# Mutating a nanobody against SUMO3-like protein

The starting design was a 124-residue nanobody with no reliably predicted position on its target, small ubiquitin-related modifier 3-like. Both the structures and the effect of each mutation were inferred from computation, not measured.

Target: MSEDKPKEGVKTENDHINLKVAGQDGSVVQFKIKRHTPLSKLMKAYCERQGLSIRQIRFRFDGQPINETDTPAQLEMEDEDTIDVFQQQTGGSC

Starting design: EVQLVESGGGVVQPGGSLRLSCAASGFTSTKGLMYWYRQAAGIERELIASIYSTGLARYADSVKGRFTISRDNSENTMYLQMNSLRAEDTGLYYCVKQERYRISPSRRELEDHWGQGTLVTVSS

Folding the sequences together gives this model.
Amino acid sequence: MSEDKPKEGVKTENDHINLKVAGQDGSVVQFKIKRHTPLSKLMKAYCERQGLSIRQIRFRFDGQPINETDTPAQLEMEDEDTIDVFQQQTGGSC
Amino acid sequence: EVQLVESGGGVVQPGGSLRLSCAASGFTSTKGLMYWYRQAAGIERELIASIYSTGLARYADSVKGRFTISRDNSENTMYLQMNSLRAEDTGLYYCVKQERYRISPSRRELEDHWGQGTLVTVSS
Repeated sequence: MSEDKPKEGVKTENDHINLKVAGQDGSVVQFKIKRHTPLSKLMKAYCERQGLSIRQIRFRFDGQPINETDTPAQLEMEDEDTIDVFQQQTGGSC
Repeated sequence: EVQLVESGGGVVQPGGSLRLSCAASGFTSTKGLMYWYRQAAGIERELIASIYSTGLARYADSVKGRFTISRDNSENTMYLQMNSLRAEDTGLYYCVKQERYRISPSRRELEDHWGQGTLVTVSS
């Protein structure tokens, strides 16, 4: 009945992938996510863990922006793939 | 040997339509991102649309709602339907295909391949 908790074994081969999130400072945070779960969940978790605002950063995979509804499967992500985090450009705004 | 051949460019009036095609050959896989860039005179290349082999498509704000990207994986061909064309859409349109491959189980490399471009002119 605890299917909301990931279990080692069969589920990690097809349901879940490990993704790395690389920050500008060289930091890497790893997340395990189901292939069909929206990446917004990962992006929100990353921002919460890092103390960042999602509006002030951008997430990219293979040089392309990640949208809230995109899933690892839709973007053809594979295990151990890396998501890059960039700060939004600030042209003297206060 | 990989090749990307664009076609379908030409001269149209504002409000007109064109359909661009890009035939890819020599790739080992139909997977990977394909995209269109355009370059107007005196401006850096602009990414205007992209599409995954899964059919997920993205558009720049400047073309959203007017352009439709599509892809036929069985023919390894990509298309760009351009409607409601404007003078600012004038430029050289490049087809680009990303090739993905793994060096090891934990390491992946990417390589972008570019076509020669097809010219689109929207004259008023």

Mutations always refer to the binder, and numbering is sequential along each chain.

## Trial 1: K31->R, T54->S, I103->K

One residue changed in each binding loop (CDR1, CDR2 and CDR3, respectively), none with an assignable contact. Predicted binding under these mutations was about the same, and the starting design remained the current lead. The variant could not be placed reliably either.

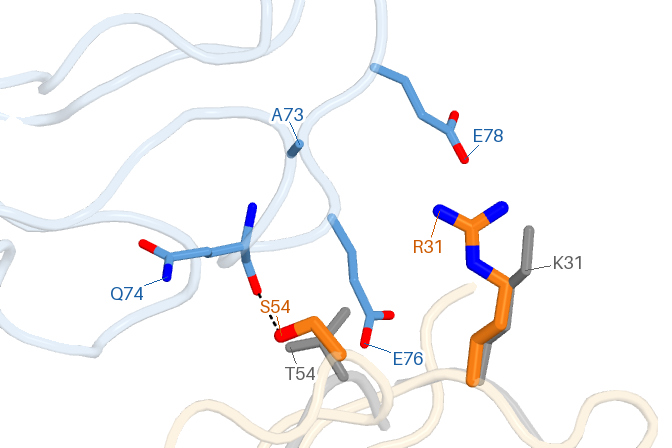
T54->S and K31->R, with old side chains gray, new ones orange, and target A73, Q74, E76 and E78 blue. Only one of the repeated predictions is pictured each time, with dashes for its possible hydrogen bonds; the text follows the consensus of the predictions, so the two can differ.

## Trial 2: Y52->W, Y101->L, I103->K

Y52 in CDR2 and Y101 and I103 in CDR3 had no defined partners. Mutating them made predicted binding stronger, and the variant became the current lead.

W52 packed against target Q64, L75 and E76. K103 formed a salt bridge with target D81 and hydrogen bonds to the target backbone at D79 and E80, while L101 made no consistent contact. A broader ring and a positive charge facing an acidic loop may together have settled the pose.

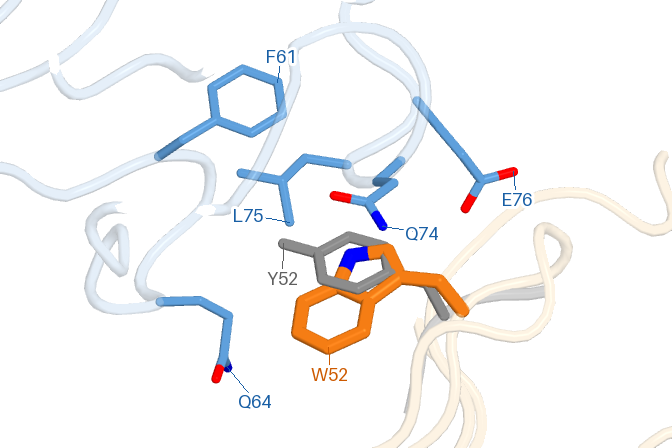
Y52->W beside target Q64, L75 and E76.

## Trial 3: K31->Y, S53->W, R107->Y

K31 grazed target E76, to which S53 in CDR2 hydrogen-bonded. R107 in CDR3 lay against target T82 and paired with target D84. The mutations were predicted to leave the nanobody binding far less tightly and were dropped. No clear pose remained, perhaps because bulky rings replaced a small polar group and favorable charges.

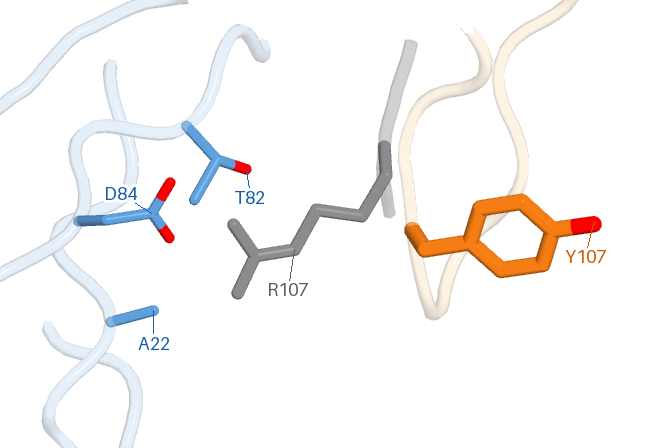
R107->Y beside target A22, T82 and D84.

## Trial 4: T54->H, R108->Y

T54 touched target Q74 and E76 and hydrogen-bonded to the Q74 backbone. R108 in CDR3 formed salt bridges with target D62, E78 and D81. Swapped into the current lead, the pair greatly impaired predicted binding and was not kept. Placement became uncertain. Losing arginine from that acidic cluster was a plausible cause, though histidine may also have crowded CDR2.

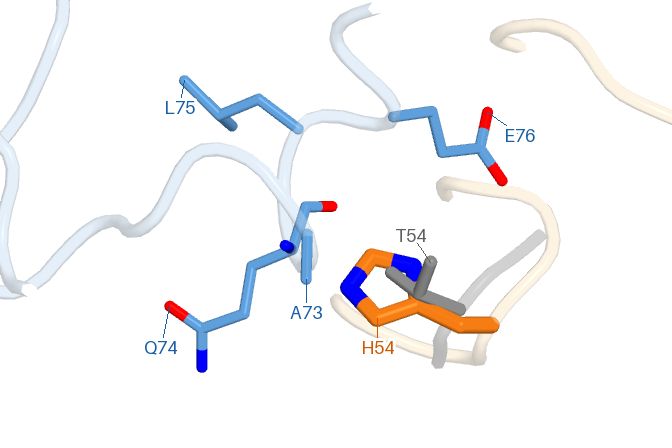
T54->H beside target Q74, L75 and E76.

## Trial 5: K31->N, T54->V, S106->A

K31 lightly touched target E76, T54 bonded to the target Q74 backbone, and S106 in CDR3 brushed target T82. Computed binding under these mutations was severely impaired, so the current lead stood. The pose was unresolved. Valine resembles threonine but lacks its hydroxyl, so a lost hydrogen bond may have contributed.

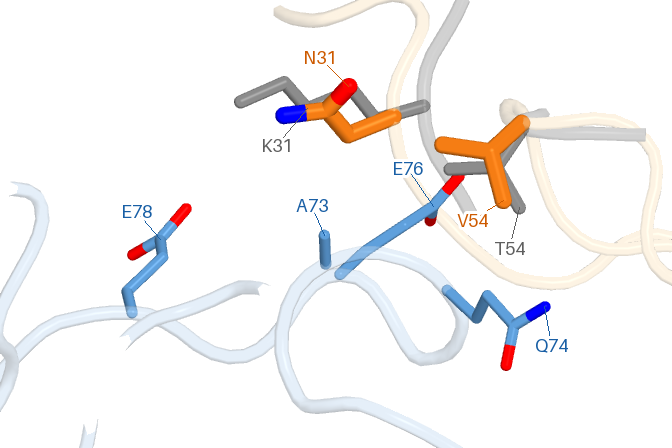
T54->V and K31->N beside target Q74, E76 and E78.

## Trial 6: R107->S

R107 rested on target T82 and formed a salt bridge with target D84. Serine made predicted binding weaker and was rejected. S107 found no lasting partner, binder R100 stopped packing against target E76, and binder K103 lost its bonds to the target backbone. Arginine's reach and charge probably helped anchor the wider loop.

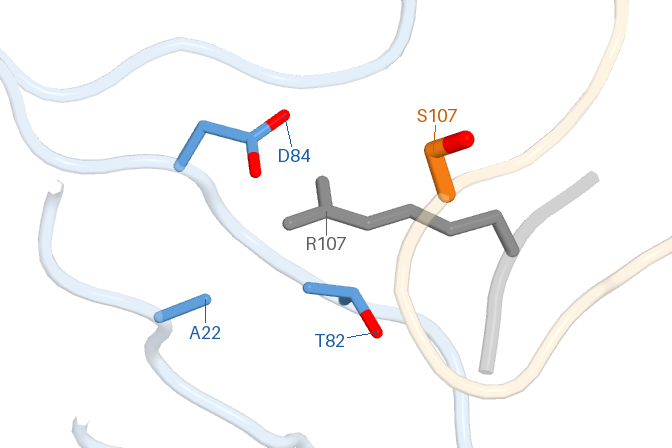
R107->S beside target A22, T82 and D84.

## Trial 7: K31->R, T54->S

K31 only just reached target E76, while T54 contacted target Q74 and E76. The pair was predicted to leave the nanobody binding more tightly and joined the current lead.

R31 formed a salt bridge with target E76, a likely source of the gain, and S54 kept the hydrogen bond and packing with target Q74. Both mutations had appeared in trial 1 without benefit, suggesting that they needed an established pose.

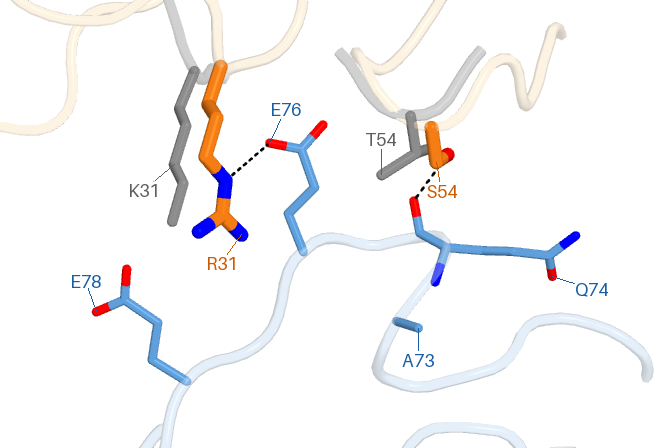
T54->S and K31->R beside target Q74, E76 and E78.

## Trial 8: S53->H, L56->W, K103->R

S53 hydrogen-bonded to target E76, L56 in CDR2 leaned on target Q74, and K103 engaged target D79 and D81. Introduced into the current lead, the mutations sharply reduced modelled binding and were discarded. No dependable pose emerged. All three side chains grew, so crowding was a possible reason.

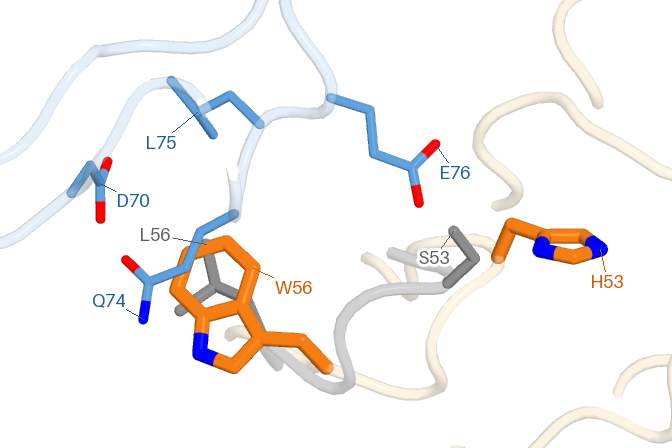
L56->W and S53->H beside target D70, Q74, L75 and E76.

## Trial 9: K103->V, S106->T, L110->I

In CDR3, K103 paired with target D81, the S106 backbone bonded to target T82, and L110 packed against target D62. Predicted binding under these mutations was much poorer, and none was kept.

I110 still touched target D62, but V103 and T106 disengaged. Binder R107 and R108 lost salt bridges to target D84 and E78, respectively. The missing charge, or branching close to the backbone, may have unsettled the loop.

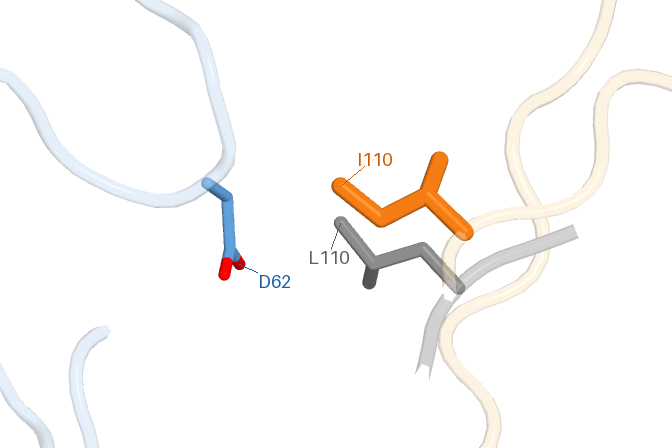
L110->I beside target D62.

## Trial 10: S106->Q

S106 hydrogen-bonded through its backbone to target T82. Glutamine made computed binding weaker, leaving the current lead unchanged. Q106 merely skimmed target T82, suggesting that the longer side chain hindered the backbone's approach.

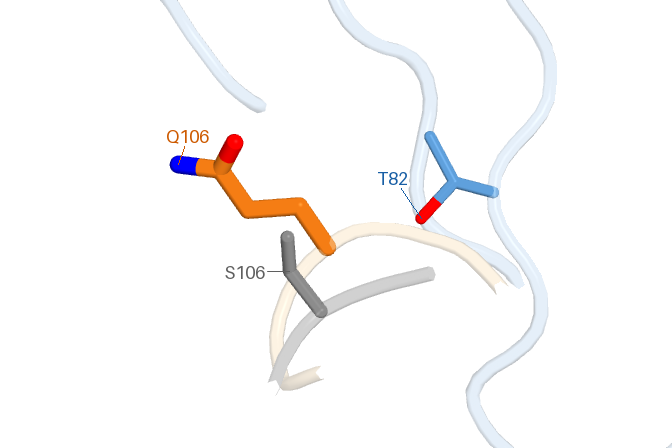
S106->Q beside target T82.

## Trial 11: W52->Y, R107->S

W52 covered target Q64, L75 and E76, and R107 held target T82 and D84. The mutations were expected to leave the nanobody binding much less tightly and were dropped.

Y52 no longer reached target Q64, and S107 had no stable contact. Binder S106 lost its bond to target T82, and binder R108 its bridge to target E78. R107->S had already hurt alone, and the smaller ring may have added to the damage.

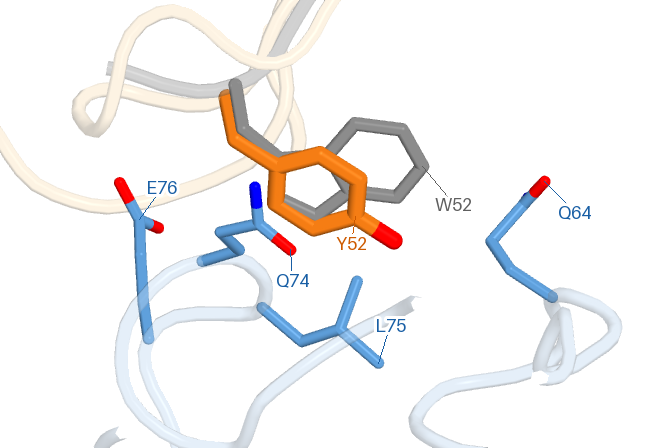
W52->Y beside target Q64, L75 and E76.

## Trial 12: S54->M, L56->E, R100->Y

S54 and L56 contacted target Q74. R100 in CDR3 bridged to target D62 and E78 and also contacted target E76. Placed in the current lead, the mutations greatly impaired predicted binding and were rejected. The binder had no settled position, possibly because it lost a hydroxyl and became more negative against an acidic surface.

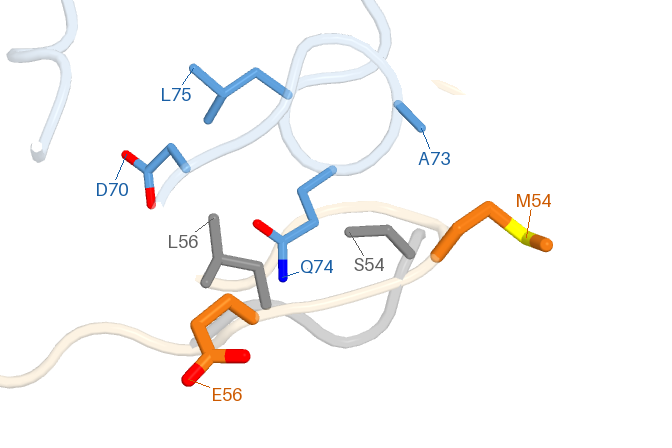
L56->E and S54->M, laid onto the earlier design's pose, beside target D70, A73, Q74 and L75.

## Trial 13: L110->F

L110 sat against target D62. Modelled binding under this mutation was severely impaired, so leucine stayed.

F110 kept that packing, and binder S54 and Q98 gained hydrogen bonds to target E76 and D62, respectively. However, binder S106 lost its bond to target T82, and binder R108 its bridge to target D62. The ring probably displaced neighboring parts of CDR3.

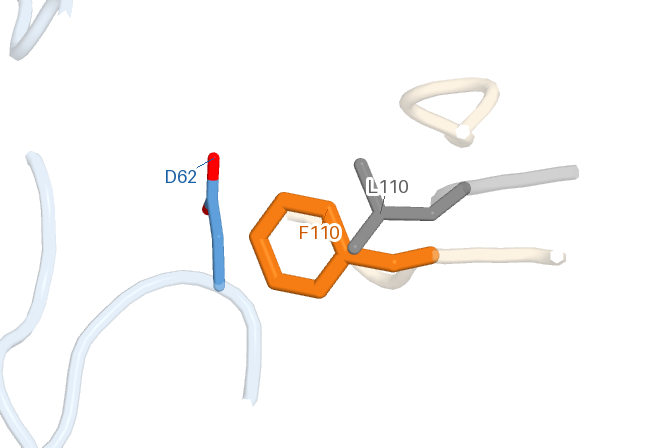
L110->F beside target D62.

## Trial 14: E99->Q, K103->V, L110->R

E99 in CDR3 had no regular partner, K103 engaged target D79 and D81, and L110 touched target D62. The mutations made predicted binding far weaker and were discarded. The pose was no longer defined. Added positive charge elsewhere apparently could not make up for the lysine and leucine.

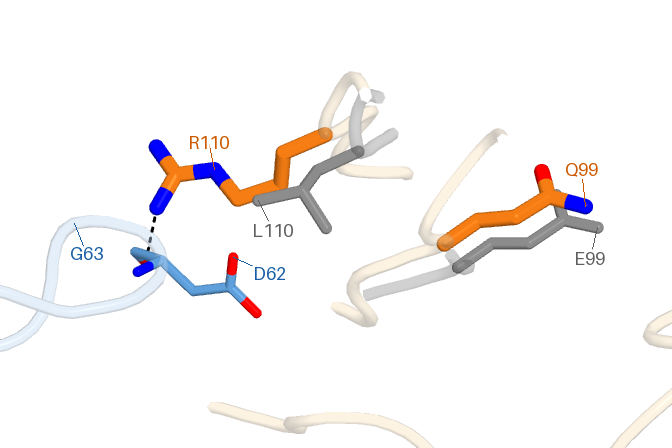
L110->R and E99->Q beside target D62 and G63.

## Trial 15: Y35->H

Y35 in CDR1 made glancing contact with target Q64. Histidine was predicted to leave the nanobody binding more tightly and entered the current lead. H35 touched target Q64 just as lightly, so the contacts did not explain the gain.

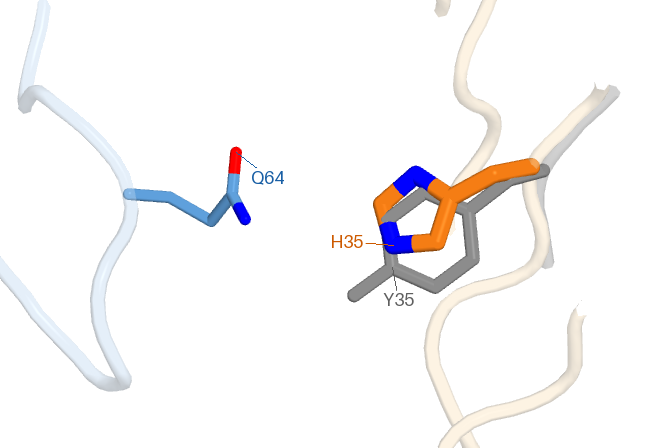
Y35->H beside target Q64.

## Trial 16: L110->S

L110 still packed against target D62. Swapped into the current lead, serine sharply lowered computed binding and was not kept.

S110 lost steady contact. Binder R100 gained a bridge to target D81 but stopped packing against target E76, and binder R107 and R108 lost bridges to target D84 and E78, respectively. Since phenylalanine had also hurt, leucine's size and shape seemed to position the loop.

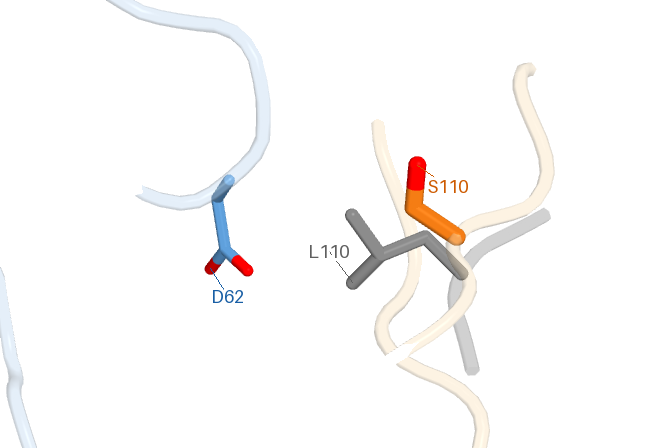
L110->S beside target D62.

## Trial 17: R100->L, P105->S, S106->G

R100 bridged to target D62 and E78 and bonded to the target backbone at L75 and E76. Further along CDR3, P105 grazed target K20 and S106 bonded to target T82. Predicted binding under these mutations was improved, and all three were carried forward.

L100 had no persistent contact, but the S105 backbone bonded to target T82, and G106 made a backbone-to-backbone bond with the same residue. Binder K103 gained a bridge to target E78, and binder R108 packed against target D62. A more flexible loop may have fitted closely enough to offset the lost arginine, though no mutation was tested alone.

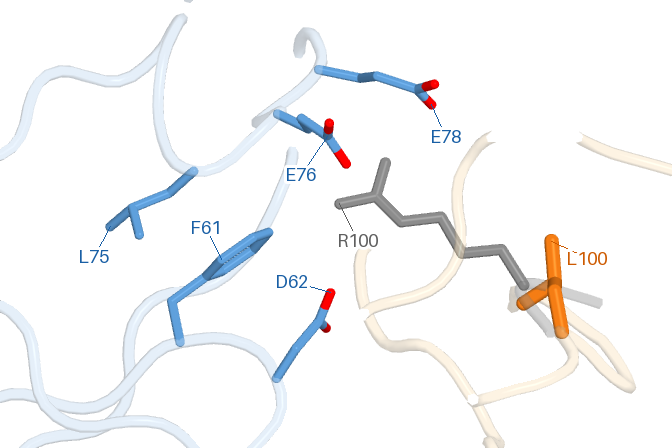
R100->L beside target D62, L75, E76 and E78.

## The final design and what the target favors

The best design came from trial 17 and was predicted to bind far better than the start, with a confidently modelled interface. It carried K31->R, Y35->H, Y52->W, T54->S, R100->L, Y101->L, I103->K, P105->S and S106->G.

Final design: EVQLVESGGGVVQPGGSLRLSCAASGFTSTRGLMHWYRQAAGIERELIASIWSSGLARYADSVKGRFTISRDNSENTMYLQMNSLRAEDTGLYYCVKQELLRKSSGRRELEDHWGQGTLVTVSS

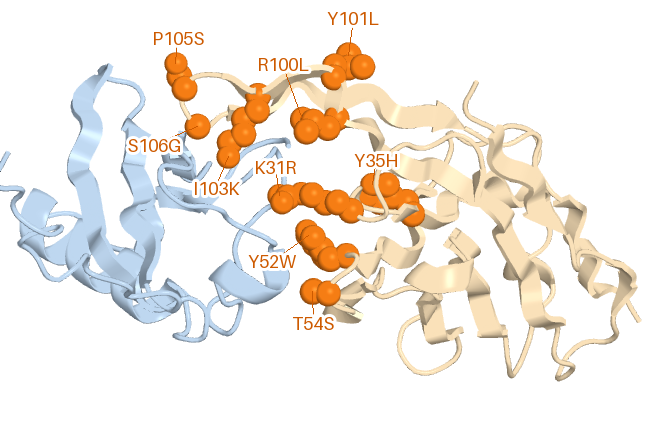
The final complex, with the target pale blue, the binder pale orange, and side chains that differ from the start as orange spheres.

The predictions favored long, positive side chains placed against the target's acidic residues. Binder R31 met target E76 and E78, R58 met target D70, K103 met target E78 and D81, R107 met target D84, and R108 met target D62, E78 and D81. Of these, only R107 was tested alone, and the charge at binder position 100 was dispensable in the final loop.

In CDR2, they favored a broad aromatic W52 over target Q64, L75 and E76, small hydroxyl side chains at 53 and 54, and leucine at 56. In CDR3, they favored small residues at 105 and 106, whose backbones reached target T82, and leucine at 110 against target D62. Histidine was preferred at binder position 35 for unclear reasons.

The predictions argued against shortening binder R107, lengthening residue 106, or replacing L110 with a ring or a small polar group. On the weaker evidence of combined mutations, they also disfavored bulky residues at binder positions 53, 54 and 56 and loss of charge at 103 or 108.